The target is a putative restriction endonuclease domain-containing protein from Acetobacteraceae, and the sequence used here may cover just one domain of it.

Target sequence: MSRTTDQRMTAEAFIAWAMEQPDGTHYELADGEVIAVSPERSDHALIKFAIARRLAEAVEAAALPCTVYPDGVVVQVDDHTVYEPDALIRCGEKLPPDAVRIHDPMVIVEVLSPSTRGVDTGNKLADYFRLPSLMHYLIVRPADGRVIHHARDAEGGIGTRIHAGGAITLDPPGITVTLPAPASSGGAA

The site lies where a helix ends and runs through a short loop into a strand, with other loops close by. It is met by a helical minibinder of 67 residues.

Starting binder sequence: MEERLDIRVKIAVLIFRENGMGVDEEKARQVLASLSDKQALARLRFYAAVLPKSESAEIARLRALLD

All structures and binding effects described here are computed predictions, not measurements.

On the target, E60, A61 and A62 close the helix, A63, L64 and P65 form the loop, and C66 and T67 continue into the strand. Nearby lie the stretch from C91 to K94, along with M106, P172 and P173. At the start, binder F16 in helix 1 and M21 in the following loop rest against target P65. In helix 2, binder K27 forms a salt bridge with target E60, and binder V31 touches target A62. Helix 3 supplies R43, F46, Y47 and V50, and the loop after it adds L51 and P52. Each variant is made from the best binder so far, called the baseline, and compared with it.

The first variant swaps R to V at position 43. Note that this is expected to weaken the complex greatly. Binder R43 hydrogen-bonds to the backbone of target A62 and lies against target L64. Valine has neither the reach nor a side-chain hydrogen-bond donor, which may explain why the variant cannot be placed reliably on the target.

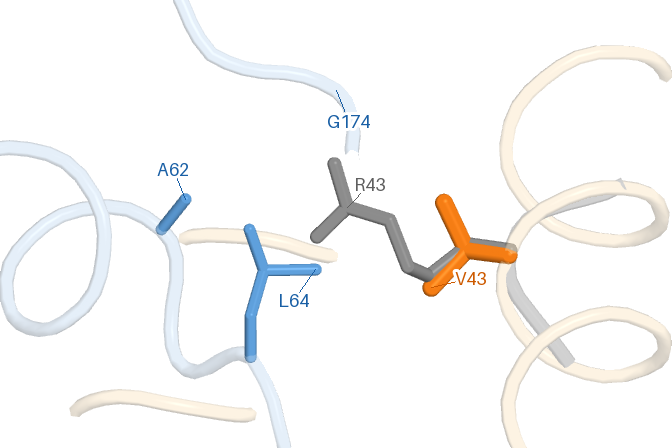
R to V at position 43, overlaid on the earlier pose, with the old side chain gray, the new one orange and target A62, L64 and G174 blue. These views use one predicted model apiece and draw its polar contacts as dashes; the discussion ignores those that don't recur across predictions.

A variant combining F to Y at position 16, V to Q at position 31 and V to I at position 50 behaves in the model as a severely compromised binder. The original residues touch target P65, A62 and the C91–G92 segment, respectively. Added polarity or bulk could disturb these contacts, but no dependable complex emerges, and no single swap can be blamed.

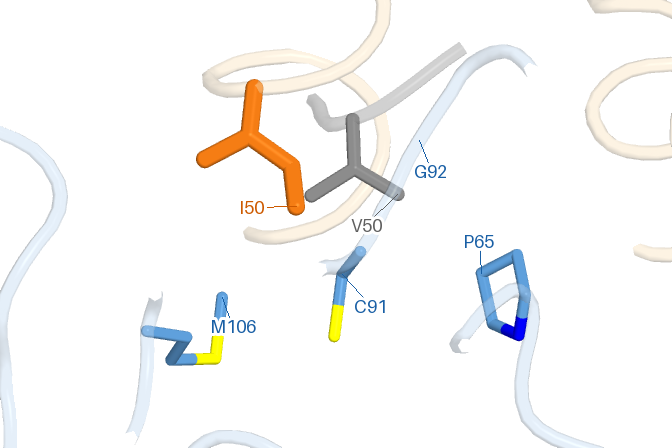
V to I at position 50, with target P65, C91, G92 and M106.

Taken alone, L to F at position 51 is predicted to bind less tightly than the baseline. Binder L51 sits against target P65 and G92. Phenylalanine is also hydrophobic, so the difficulty may be the shape of its broad, rigid ring, although the variant's placement is too uncertain to tell.

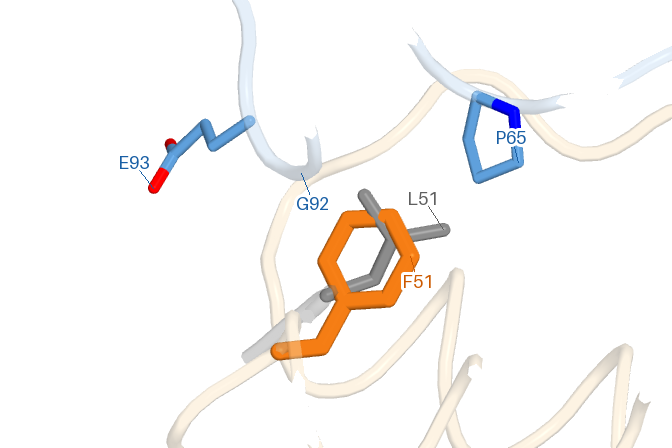
L to F at position 51, with target P65, G92 and E93.

Swapping A to K at position 28, in helix 2, is expected to leave the complex about as strong as before. The alanine only grazes target A63, whereas the lysine hydrogen-bonds to its backbone. Meanwhile binder Y47 loses its own bond to that backbone, so gain and loss plausibly cancel. The starting design remains the baseline.

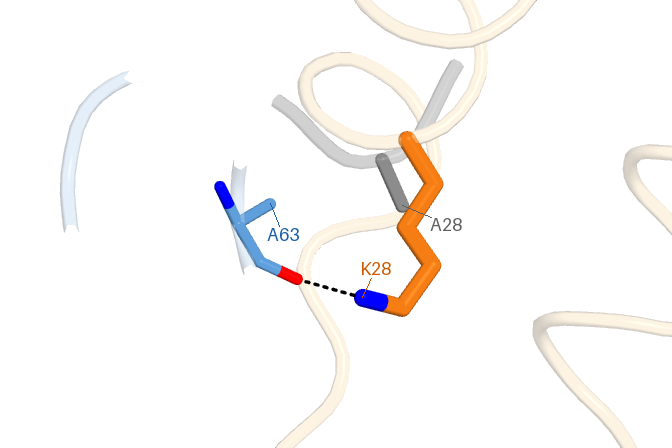
A to K at position 28, with target A63.

The variant with M to S at position 1, M to Y at position 21 and E to D at position 55 is modelled as an improved binder and becomes the baseline. Binder positions 1 and 55 make no lasting target contact before or after. At position 21, methionine touches only target P65, while tyrosine also lies against target G92 and K94 and hydrogen-bonds to the backbone of P65 and G92. A ring tipped with a hydroxyl can cover a surface and satisfy exposed backbone at once. That makes it the likeliest contributor, though this variant does not separate the three swaps.

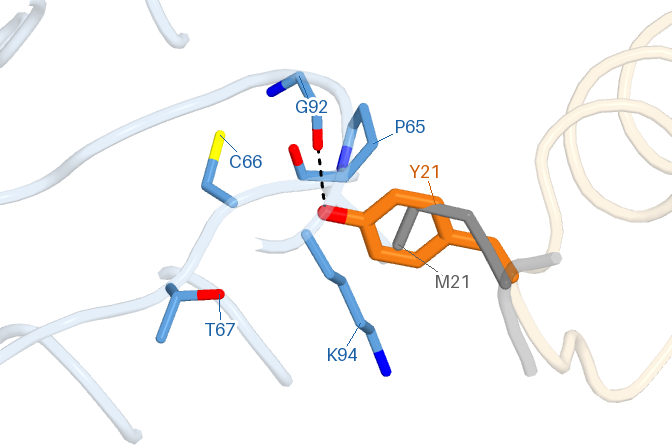
M to Y at position 21, with target P65, C66, T67, G92 and K94.

On its own, Y to D at position 47 is predicted to tighten binding, and it is carried forward. The tyrosine hydrogen-bonds to the backbone of target A63 and touches target P65; aspartate keeps only the P65 contact. However, binder R43 now bonds to the A63 backbone and binder F16 reaches target L64, while binder Y21 stops leaning on target G92. A smaller, negative neighbour may give the arginine room and help hold it in place. A swap has to be judged by what happens around it as well as by its own contacts.

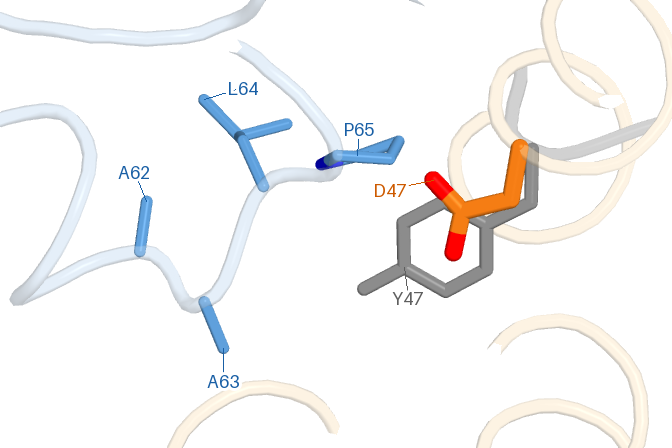
Y to D at position 47, with target A62, A63, L64 and P65.

Now consider L to G at position 51, which is expected to weaken the complex sharply. Glycine removes the side chain that covers target P65 and G92 and makes the binder loop more flexible, and no clear binding arrangement remains. Read alongside the phenylalanine result, this suggests that leucine is close to the size the space accepts.

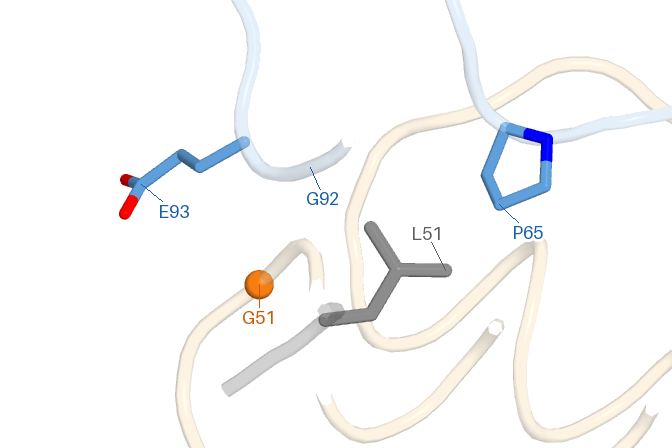
L to G at position 51, overlaid on the earlier pose, with target P65, G92 and E93.

The variant with V to W at position 31 behaves as a much poorer binder in the prediction. The compact valine meets target A62 at the end of the target helix. Tryptophan probably needs more room than this close approach allows, though there is no trustworthy structure to confirm a clash.

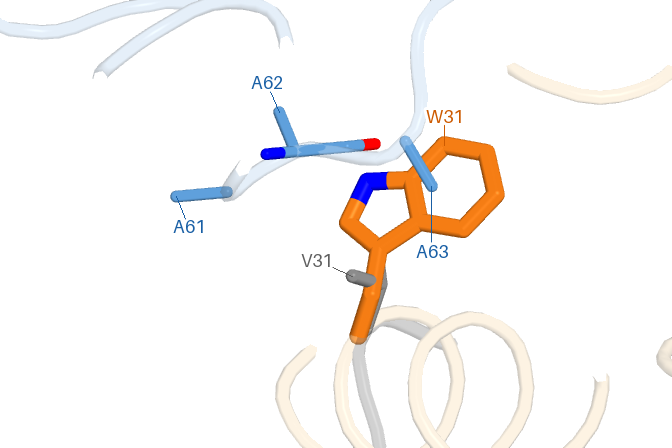
V to W at position 31, overlaid on the earlier pose, with target A61, A62 and A63.

Taken alone, R to Y at position 43 is predicted to bind far less tightly. In this baseline the arginine bonds to the backbone of target A62 and A63; with tyrosine, the binder's position is unresolved. The end of a helix exposes carbonyl oxygens, which suit a flexible, positively charged donor. Both small valine and large tyrosine fare badly, so this chemistry seems to matter more than bulk.

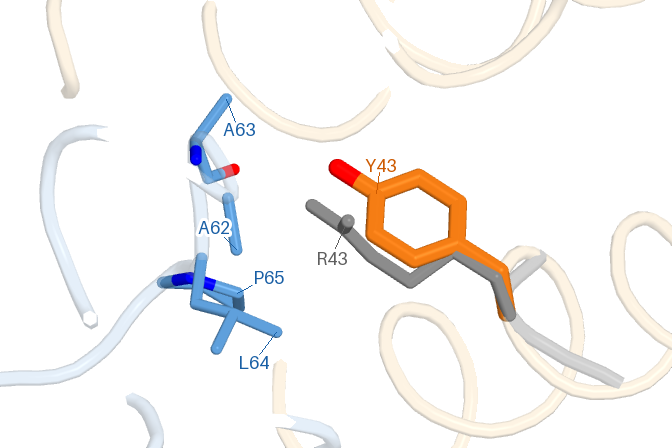
R to Y at position 43, overlaid on the earlier pose, with target A62, A63, L64 and P65.

Next comes Y to E at position 21. Note that a much weaker complex is expected. The tyrosine lies against target P65 and K94 and bonds to the target backbone. Glutamate could in principle pair with K94, but it has no ring and, when charged, cannot donate a hydrogen bond. No convincing complex is found, suggesting that opposite charge is a poor substitute here.

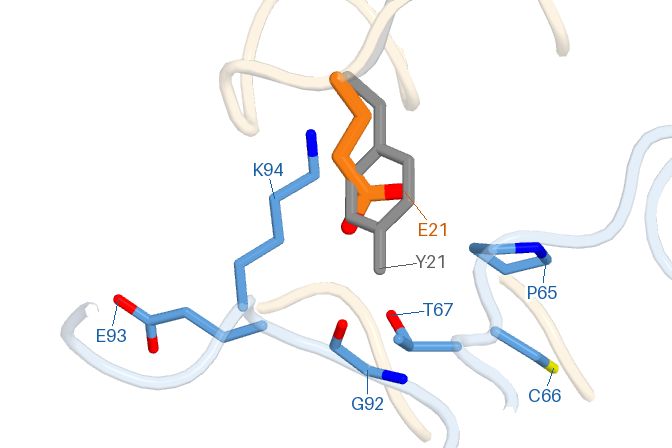
Y to E at position 21, overlaid on the earlier pose, with target P65, C66, G92 and K94.

A variant carrying D to E at position 47, V to R at position 50 and L to E at position 51 is modelled as a badly compromised binder. In the baseline these positions cover target P65, C91 and G92. Long, charged side chains would be costly to bury on that uncharged surface, but their actual contacts are uncertain and the swaps cannot be judged separately.

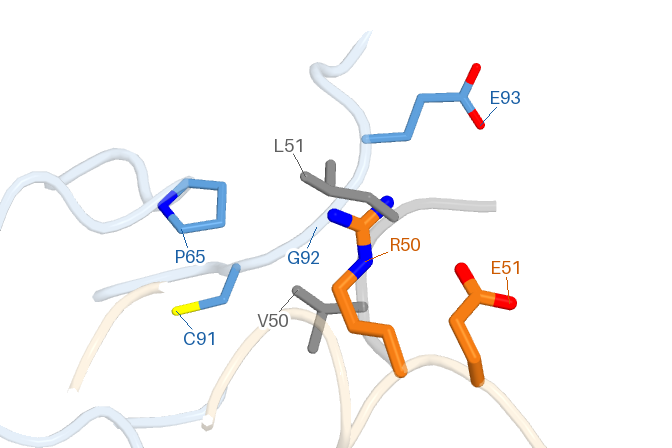
V to R at position 50 and L to E at position 51, with target P65, C91, G92 and E93.

By itself, F to E at position 46 is predicted to loosen binding greatly. Binder F46 nestles among target L64, P65, C66, C91, M106, P172 and P173, a hydrophobic pocket well matched to an aromatic ring. Glutamate would have to shed its water there without a compensating charge, a likely reason that the variant finds no settled position.

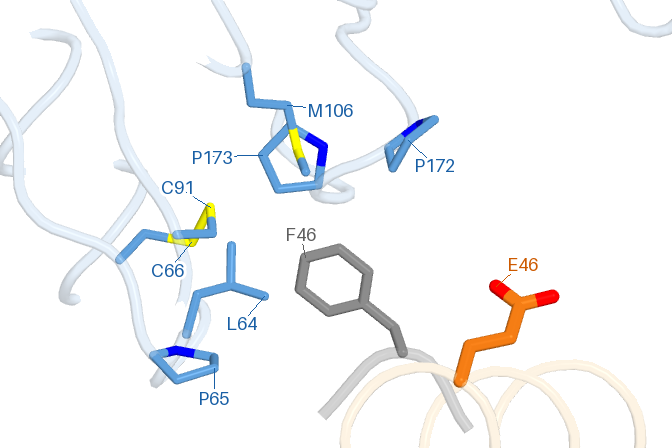
F to E at position 46, overlaid on the earlier pose, with target L64, P65, C66, C91, M106, P172 and P173.

Together, Y to Q at position 21, S to A at position 34 and L to K at position 41 are expected to weaken the complex severely. Binder S34 and L41, in helices 2 and 3, have no regular contact with the target, and the variant yields no reliable interface. Losing the ring against target P65 and K94 would fit the glutamate result at position 21, but the other swaps could also affect the binder's fold.

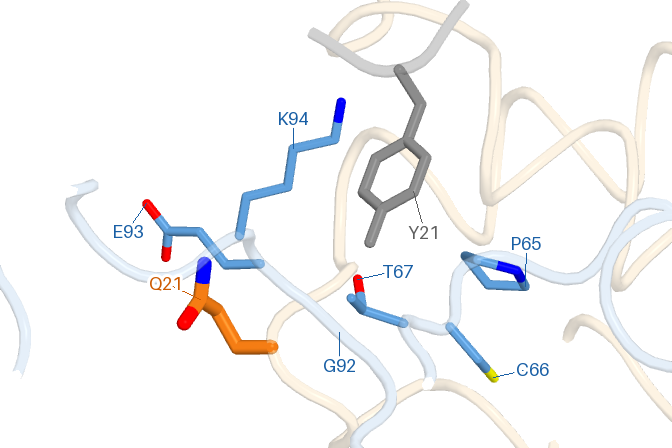
Y to Q at position 21, overlaid on the earlier pose, with target P65, C66, G92 and K94.

The variant with only F to Y at position 16 is computed to be a poorer binder. The ring still touches target L64 and P65, and the tyrosine adds a hydrogen bond to the backbone of target A63, so the contacts do not explain the decline. Possibly, taking the hydroxyl out of water costs more than the bond repays.

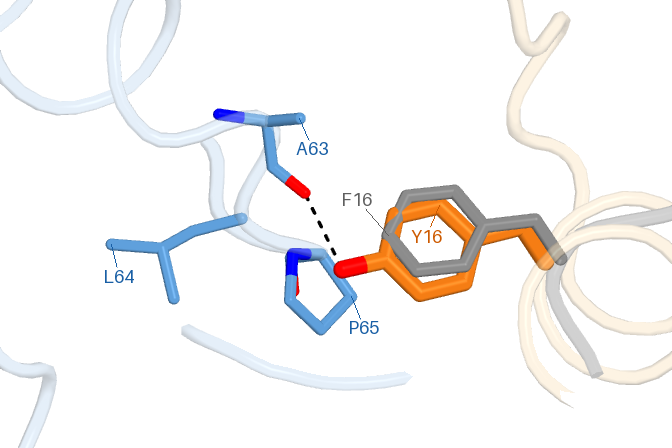
F to Y at position 16, with target A63, L64 and P65.

Taken alone, G to D at position 20 is predicted to bind much less tightly. The glycine has no persistent target contact, and aspartate merely brushes target K94. Farther off, binder F46 loses contact with target C66, and binder V50 with target C91. Glycine permits backbone angles that other residues resist, so replacing it may reshape this loop and shift how the binder sits.

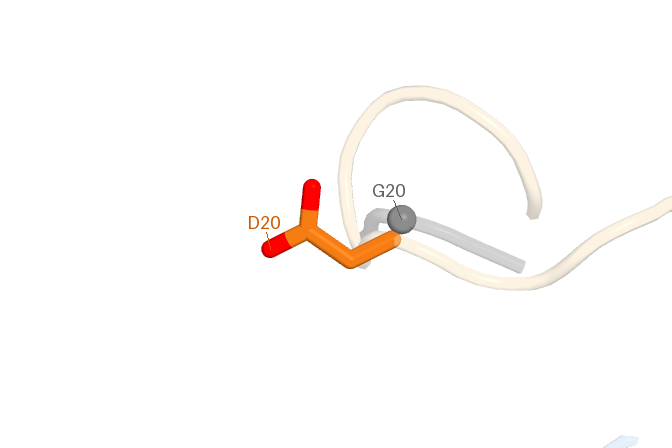
G to D at position 20, with no target residue near enough to be drawn.

Combining F to Y at position 16, V to M at position 31 and R to Q at position 43 is expected to give a far weaker complex. The original residues meet the target from A62 to P65, and the new ones cannot be located with confidence. The tyrosine is already unfavorable alone, methionine adds bulk, and glutamine lacks arginine's charge and reach. Each may contribute.

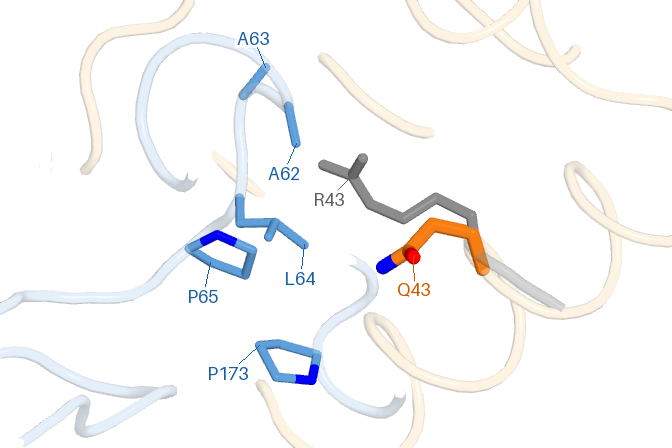
R to Q at position 43, overlaid on the earlier pose, with target A62, A63, L64, P65 and P173.

The variant with G to P at position 22 behaves in the model as an improved binder, and the swap is kept. Where glycine makes no sustained contact, proline rests against target K94, and neighbouring binder Y21 regains its packing against target G92. Proline adds nonpolar surface and restricts the backbone, perhaps steadying the loop in a useful shape. Compare binder position 20: nearby glycines can respond very differently to replacement.

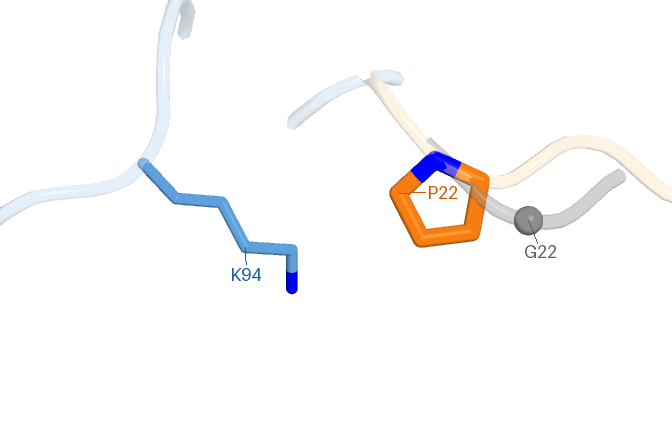
G to P at position 22, with target K94.

This last variant is the best design overall, with a confidently modelled interface and predicted binding far better than at the start. It carries M to S at position 1, M to Y at position 21, G to P at position 22, Y to D at position 47 and E to D at position 55.

Final binder sequence: SEERLDIRVKIAVLIFRENGYPVDEEKARQVLASLSDKQALARLRFDAAVLPKSDSAEIARLRALLD

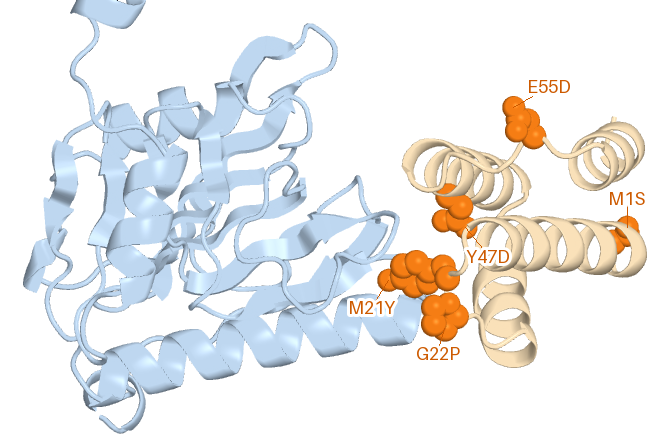
The whole final complex, with the target pale blue, the binder pale orange and side chains that differ from the start as orange spheres.

The predictions favor a binder that surrounds target P65 with closely fitting side chains and hydrogen-bonds to the backbone nearby. Binder position 46 calls for a hydrophobic ring in the pocket, and position 43 for arginine's long, positive donor at target A62 and A63. Position 21 favors tyrosine, which in the final model lies against target P65, G92 and K94, with its backbone partner now target C66. It does best flanked by glycine at position 20 and proline at position 22.

Around these, the predictions favor phenylalanine at binder position 16, compact valine at 31, aspartate over tyrosine at 47, and leucine at 51. Binder V50 and the salt bridge from binder K27 to target E60 persist, though neither is tested alone. The changes to avoid are charge in the pocket or over the patch around target G92, a much larger side chain at position 31, a ring or no side chain at 51, a hydroxyl on the ring at 16, and the loss of binder G20, Y21 or R43.